# Shaping a nanobody against 3-dehydroquinate dehydratase

The target is a bacterial 3-dehydroquinate dehydratase, an enzyme of the shikimate pathway. Its binding site consists of neighbouring helices and loops that mix nonpolar side chains with acidic ones.

Target sequence: MKKILVLNGPNLNKLGLREPEVYGSATLHDLEMMLANALPDLKFEFVQSNHEGTLIDALQQAEQNGFDGIIANFGGFSHTSVAILDALKLVSLPKVEVHFSNIHAREEFRERSLTAREMDGVIAGFGADSYLLGVLAVQSLLEKRAGKE

Starting nanobody: QVQLVESGGGSVQAGGSLRLSCAASGRTSSIYTMAWFRQAPGKERENVAVIWLSFDVTYYAESVKGRFTISRDNAKNTVYLQMNSLKPEDTAVYYCAAEPRRGGFPLYPEAYDYWGQGTQVTVSS

Structure prediction before any mutation:
Amino acid sequence: MKKILVLNGPNLNKLGLREPEVYGSATLHDLEMMLANALPDLKFEFVQSNHEGTLIDALQQAEQNGFDGIIANFGGFSHTSVAILDALKLVSLPKVEVHFSNIHAREEFRERSLTAREMDGVIAGFGADSYLLGVLAVQSLLEKRAGKE
Amino acid sequence: QVQLVESGGGSVQAGGSLRLSCAASGRTSSIYTMAWFRQAPGKERENVAVIWLSFDVTYYAESVKGRFTISRDNAKNTVYLQMNSLKPEDTAVYYCAAEPRRGGFPLYPEAYDYWGQGTQVTVSS
């Protein structure tokens, strides 16, 4: 059973409060339940933090902790954090960046994801489905590696 | 513009089975997610199941997991809900929904742009 680390950066624990007309009372926990139930052959661990160092520690420890792949929404840190970018360089696991919104349809400073430079891919603009698609992308990368034989 | 039409509702005794159908018409090539919701009298509309059409991925609410199966027939643009081991608690109007908005959660009714008119399911003791 493959184990996937899901990282969520700043403010993502307040998801339902940000746009209640769209999300209603939806929470980060609802997203976690959706992923786990929809993809029951995968094991998930979810980490949300407003703290750069917590996200960095999770990245550094991911392989040692038995994870097979990573999906991450670094929130605002996607656009600003050299520290997270450098931590991603240390990670050899398949890793895909995800965003709820189309970051290319937002403010100019949000169009550029700094952390994306070290990701295997980026999926943005599909709401909660960006996470599902990100996990499927990681699965595809894992399957290709296994199929070398 | 998408139109959804549910069918297959009816009355059944507890332990019985029903199969609901949702036929989609119009601009169906833009639909990548469909779902079933239900609403009992005096209660809020709740998700029952979701299907992501392009990936053959399904989701079920805990109250129906193991008893209900969502499936599709691509040739007919139709999604089904097979309901087995029905309980009186399953009594509700069942709604088909399609195409969650960008930024929405497919488990919440507010996320969906298109809805059927509903079909009644009644499970007697």

All structures and binding outcomes here are computed, and none has been measured. Numbering is sequential along each chain, not by an antibody scheme. Each step changes nanobody residues in the reference, the best design so far, and the residues they contact belong to the target.

## Step 1: Y32P/G104H/Y108W

In CDR1, Tyr32 has no steady contact. In CDR3, Gly104 grazes Val22 and Ala128, while Tyr108 lies against Ala26 and hydrogen-bonds to Asp30. With these changes, the modelled complex seems more loosely bound. No reliable pose emerges, so the cause is unclear, and the starting design remains the reference.

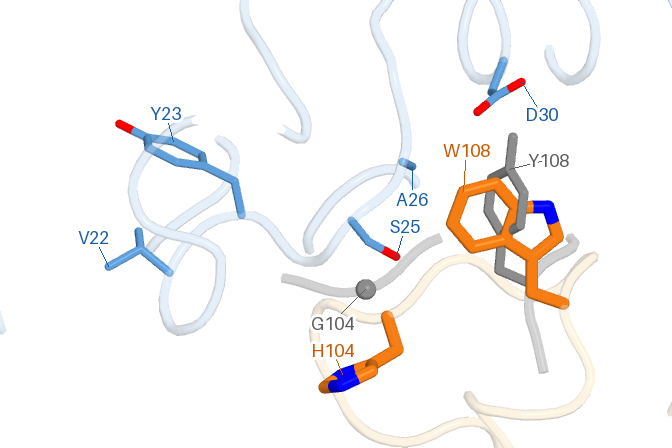
Y108W and G104H near target Val22, Ala26 and Asp30, with old side chains gray, new ones orange and target residues blue. In every panel, a dashed line is a polar contact in that particular model; some don't hold up in repeat predictions, and the text doesn't count them.

## Step 2: Y32L/G103D/G104S

Tyr32 and Gly104 change again, along with CDR3's Gly103, which brushes Val22, Tyr23 and Gly127. Predicted binding worsens. Leu32 finds no partner, Asp103 and Ser104 touch the target only lightly, and the nanobody's Trp52 loses its packing on Ala38. That distant loss suggests a shift in the pose. The reference stands.

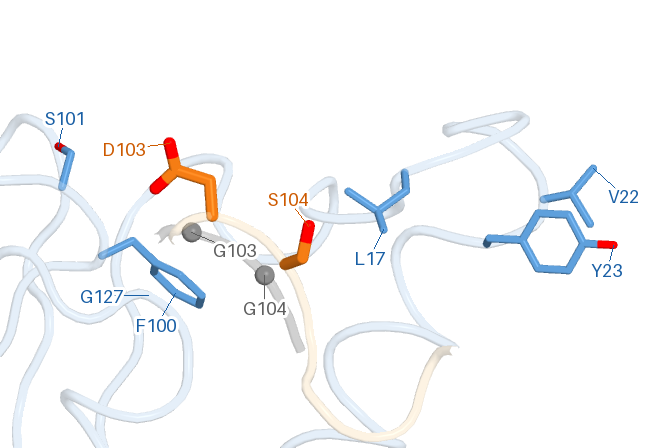
G103D and G104S near target Val22, Tyr23, Phe100 and Gly127.

## Step 3: Y32S/Y59F

Tyr32 has no partner, whereas Tyr59 in CDR2 rests on Met34 and Asn37. The pair is predicted to leave binding about the same. Ser32 makes no steady contact and Phe59 keeps both partners, suggesting that the hydroxyl at 59 is dispensable. Neither change is kept.

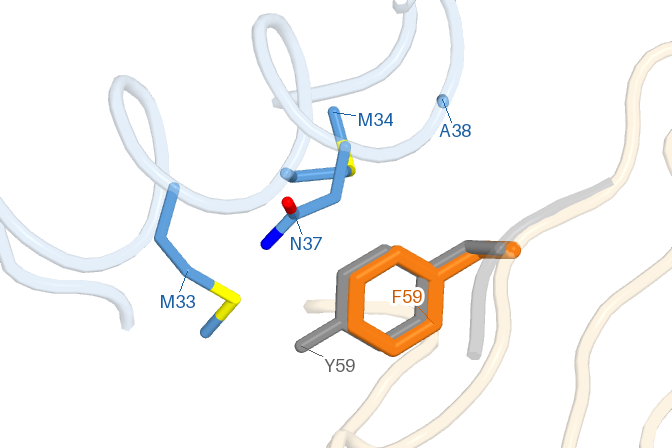
Y59F beside target Met34 and Asn37.

## Step 4: Y59T/R101K

Tyr59 covers Met34 and Asn37, and Arg101 in CDR3 just reaches Glu21. These changes seem to hurt predicted binding. Thr59 meets Asn37 and Ala38 but leaves Met34, Lys101 has no steady contact, and the nanobody's Trp52 comes off Ala38. Threonine may be too short to replace a ring against methionine. The reference stands.

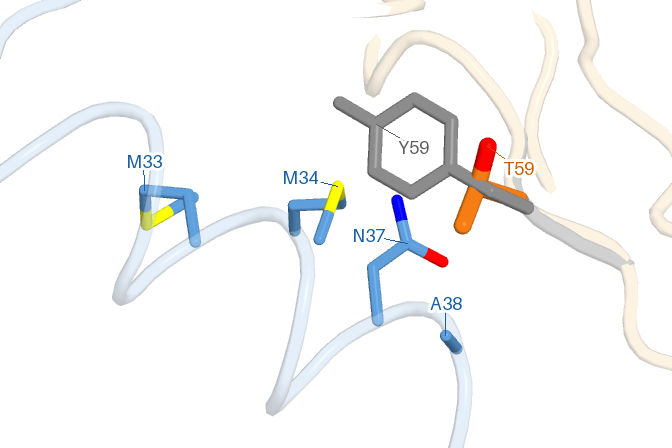
Y59T beside target Met34, Asn37 and Ala38.

## Step 5: Y108F/A111F

Tyr108 contacts Ala26 and hydrogen-bonds to Asp30, while Ala111, also in CDR3, has no steady partner. With this pair, the modelled complex seems more tightly bound. Phe108 gives up the hydrogen bond but packs against both residues, and Phe111 reaches Val22 and Tyr23. The nanobody's Gly104 also gains a backbone-to-backbone hydrogen bond with Ala128. Covering more nonpolar surface plausibly explains the gain, and both changes enter the reference.

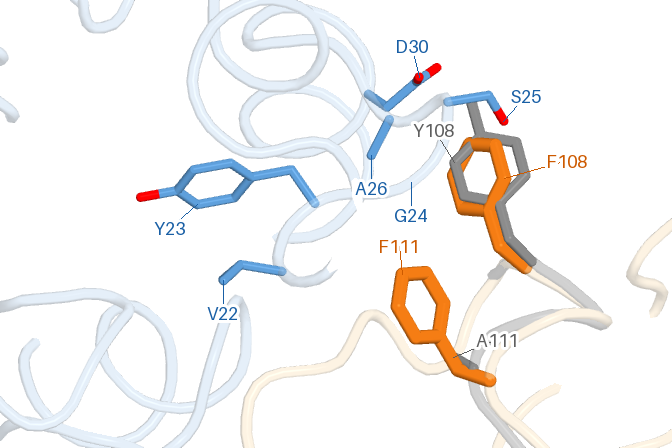
Y108F and A111F near target Val22, Tyr23, Ala26 and Asp30.

## Step 6: W52Y/F105V/F108M

Trp52 in CDR2 lies against Met34, Ala38, Leu132 and Asp129, hydrogen-bonding to the last. Phe105 in CDR3 spans Ala26, Asp30, Leu31, Met34 and Ala128, and Phe108 covers Ala26 and Asp30. Predicted binding worsens sharply. The pose is uncertain, but shrinking or removing three well-packed ring systems probably costs much of the fit. The changes are dropped.

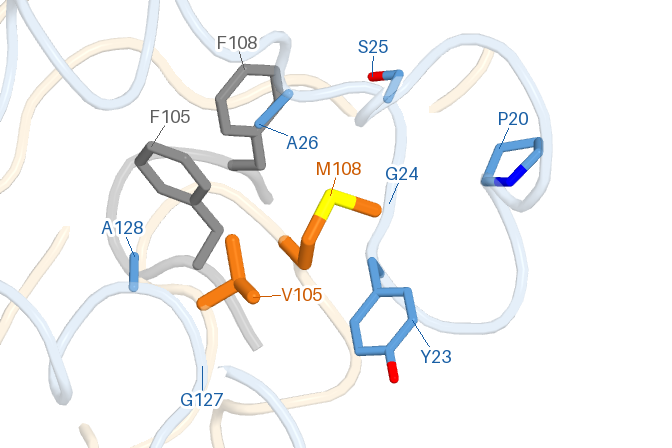
F105V and F108M near target Tyr23, Ala26 and Ala128.

## Step 7: T58E/F108D/F111I

Thr58 in CDR2 skims Asn37 and Ala38. Phe108 sits on Ala26 and Asp30, and Phe111 on Val22 and Tyr23. The set is predicted to weaken binding greatly, and it gives no dependable pose. Asp108 might be repelled by the target's Asp30, although two rings are also lost. The reference stands.

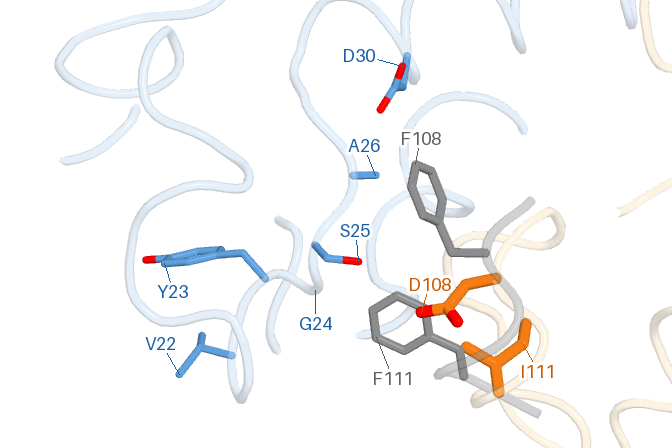
F108D and F111I near target Val22, Tyr23, Ala26 and Asp30.

## Step 8: F105L/P106A/F111D

Phe105 fills the patch around Leu31, neighbouring Pro106 rests on Met34, and Phe111 covers Val22 and Tyr23. These changes seem to hurt predicted binding badly. The model cannot place the nanobody with confidence, so lost packing and a floppier CDR3 are only possible explanations. None is kept.

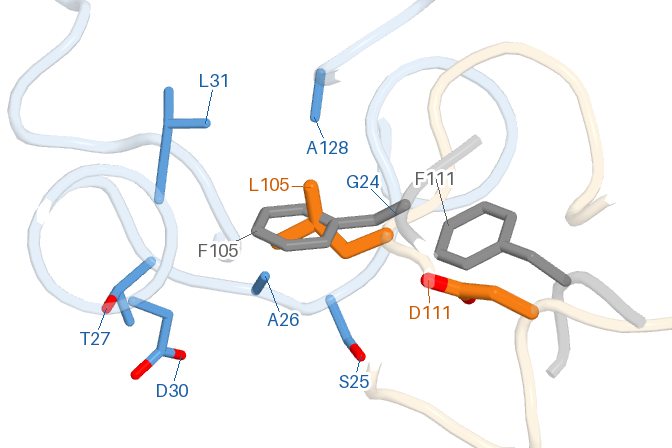
F105L and F111D near target Ala26, Leu31 and Ala128.

## Step 9: T58L/F105N/F111Y

Thr58 lies at the edge of Asn37 and Ala38, Phe105 on the Leu31 patch, and Phe111 on Val22 and Tyr23. With these changes, the modelled complex seems far more loosely bound. Leu58 remains peripheral. Asn105 keeps Ala26 and Ala128 but loses Asp30, Leu31 and Met34, while Tyr111 leaves its packing partners and hydrogen-bonds to Asp129. The new bond apparently cannot repay the lost packing, and the reference stands.

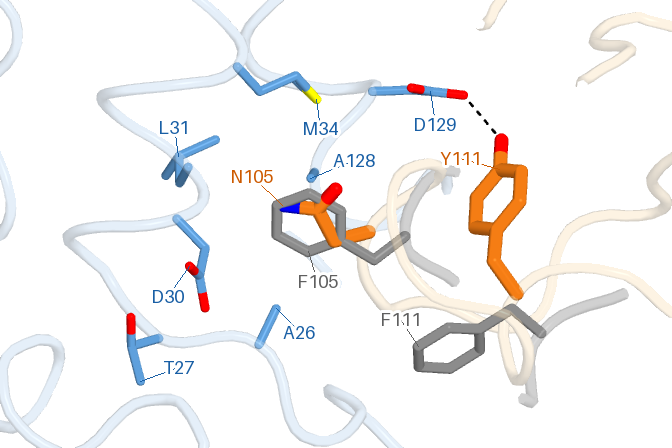
F105N and F111Y near target Leu31, Met34, Ala128 and Asp129.

## Step 10: T33H/Y59M/F108Q

Thr33 in CDR1 grazes Asp129, Tyr59 rests on Met34 and Asn37, and Phe108 covers Ala26 and Asp30. Predicted binding worsens greatly. Flexible chains may be poor substitutes for the two flat rings, but with no trustworthy pose this is conjecture. The changes are discarded.

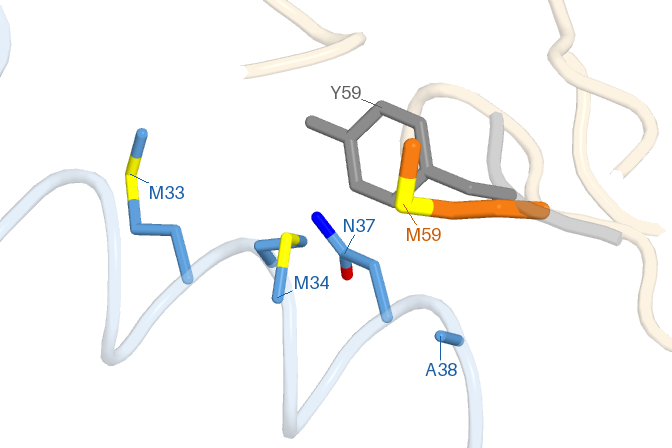
Y59M beside target Met34 and Asn37.

## Step 11: G103D/F105L/F111G

Gly103 brushes Val22, Phe100 and the loop from Gly125 to Gly127. Phe105 occupies the Leu31 patch, and Phe111 covers Val22 and Tyr23. The set is predicted to weaken binding severely, and the pose is unresolved. As in steps 8 and 9, both phenylalanines are replaced, so their contributions cannot be separated. The reference stands.

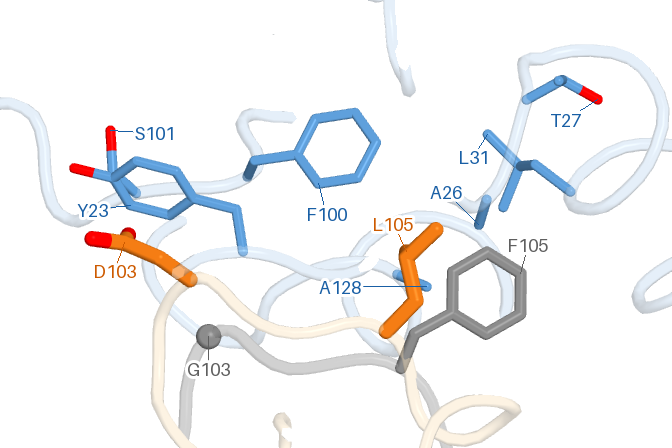
F105L and G103D near target Ala26, Leu31, Phe100 and Ala128.

## Step 12: S54K/V57I/G103D

In CDR2, Ser54 has no steady contact and Val57 rests on Ala38. Gly103 lies lightly against the Gly125–Gly127 loop. These changes seem to help predicted binding. Ile57 keeps Ala38 and also reaches Leu136, Lys54 finds no partner, and Asp103 stays marginal. The nanobody's Arg101 gains a hydrogen bond to the backbone of Val22. Isoleucine's extra carbon plausibly improves the nonpolar fit, though it is not tested alone. All three enter the reference.

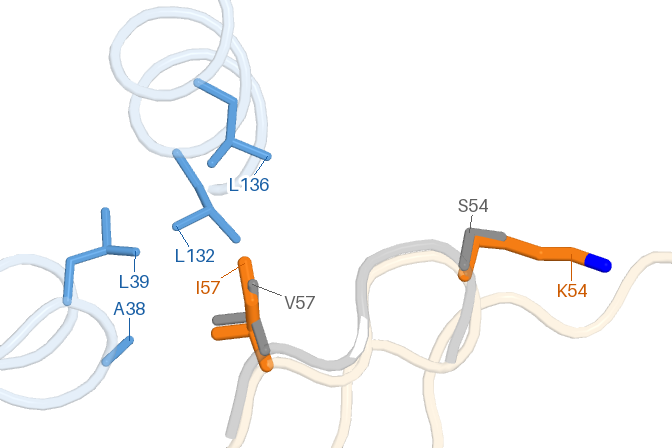
V57I and S54K near target Ala38, Leu132 and Leu136.

## Step 13: Y32W/E99R/P100V

Neither Tyr32 nor CDR3's Glu99 and Pro100 contacts the target steadily. With these changes, the modelled complex seems more tightly bound. Trp32 hydrogen-bonds to Asp129, Arg99 forms a salt bridge with it, and Val100 has no partner. Supplying this carboxylate with a donor and a positive charge apparently outweighs the loss of the nanobody's hydrogen bonds from Arg101 to Val22 and from Glu110 to Ser25. All three are carried forward.

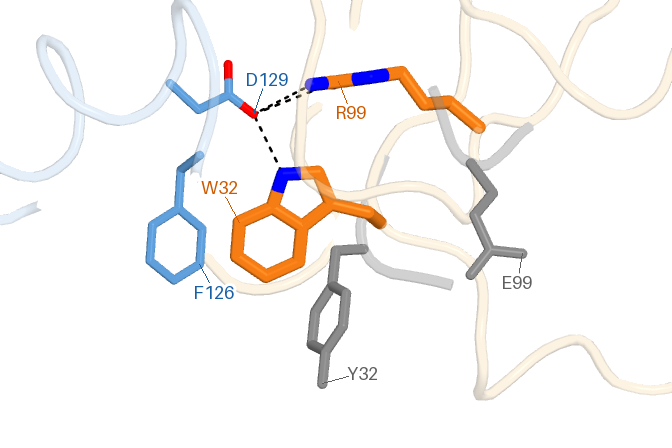
Y32W and E99R near target Phe126 and Asp129.

## Step 14: Y59F/R102G/L107V

Tyr59 rests on Met34 and Asn37. In CDR3, Arg102 lies against Phe126 and Leu107 against Met34. Predicted binding worsens. Phe59 keeps its contacts, but Gly102 and Val107 only graze the target. The nanobody's Phe105 gains Phe100, while its Phe111 loses a contact with Gly24. Since Y59F appears harmless in step 3, the two shortened side chains are the likelier cause. The reference stands.

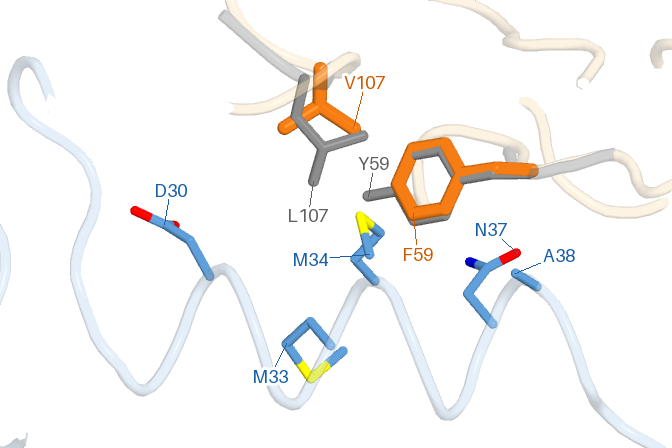
Y59F and L107V near target Met34 and Asn37.

## Step 15: D103F/G104S

Asp103 skims the Gly125–Gly127 loop, and Gly104 hydrogen-bonds to Ala128, backbone to backbone. The pair is predicted to weaken binding. Phe103 packs on Phe126, Ser104 keeps the Ala128 bond and adds one to the backbone of Val22, and the nanobody's Trp32 gains Leu133. However, its Arg102 loses Phe126 and its Phe108 loses Asp30. These trades do not clearly explain the result, though the turn may prefer glycine at 104. Neither change is kept.

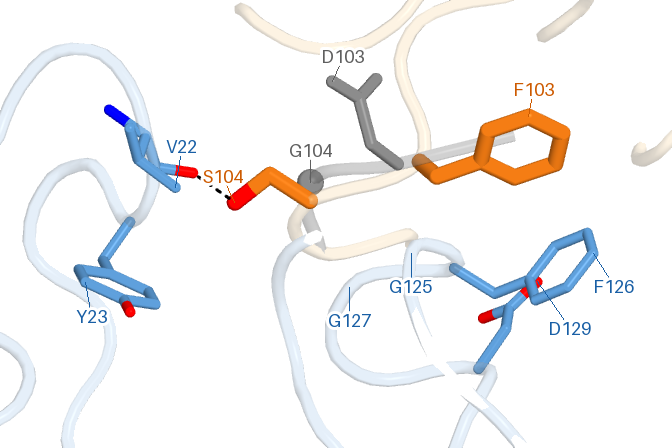
G104S and D103F near target Val22, Phe126 and Gly127.

## Step 16: D103N/F108Y/F111D

Asp103 remains beside the Gly125–Gly127 loop. Phe108 covers Ser25, Ala26 and Asp30, and Phe111 covers Val22, Tyr23 and Gly24. These changes seem to hurt predicted binding. Asn103 stays peripheral and Tyr108 restores the hydrogen bond to Asp30, but Asp111 merely brushes Ser25, and the nanobody's Gly104 loses its bond to Ala128. Losing the ring at 111 is a likely contributor. The reference stands.

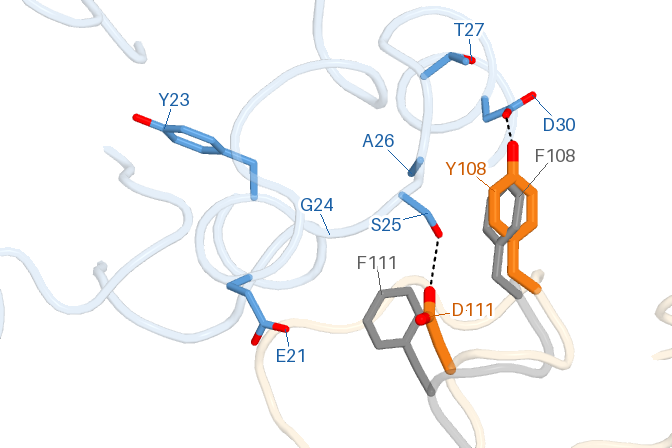
F108Y and F111D near target Tyr23, Ser25, Ala26 and Asp30.

## What the target favors

The best design is the reference from step 13, carrying Y32W/S54K/V57I/E99R/P100V/G103D/Y108F/A111F. It has a confidently modelled interface and is predicted to bind far better than the start.

Final nanobody: QVQLVESGGGSVQAGGSLRLSCAASGRTSSIWTMAWFRQAPGKERENVAVIWLKFDITYYAESVKGRFTISRDNAKNTVYLQMNSLKPEDTAVYYCAARVRRDGFPLFPEFYDYWGQGTQVTVSS

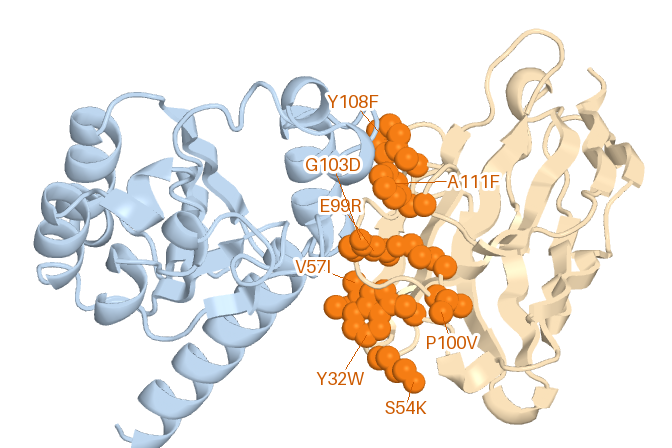
The final complex, with the target pale blue, the nanobody pale orange and side chains that differ from the start as orange spheres.

The predictions favor a broad aromatic surface on CDR3: Phe105 against the target's Ala26, Leu31 and Ala128, Phe108 against Ala26 and Asp30, and Phe111 against Val22 and Tyr23. On the helices, they favor the nanobody's Trp52, Phe55 and Ile57 over Ala38, Leu132, Leu133 and Leu136, with Pro106, Leu107 and a ring at 59 covering Met34.

The main polar anchor is the target's Asp129, met by Trp32, Trp52 and Arg99. The favored design also keeps Arg102 against the target's Phe126 and glycine at 104.

The predictions argue against shortening the side chains that pack, placing acids at 108 or 111, and trading packing for a hydrogen bond. Because every step combines changes, these preferences are better supported as a pattern than position by position.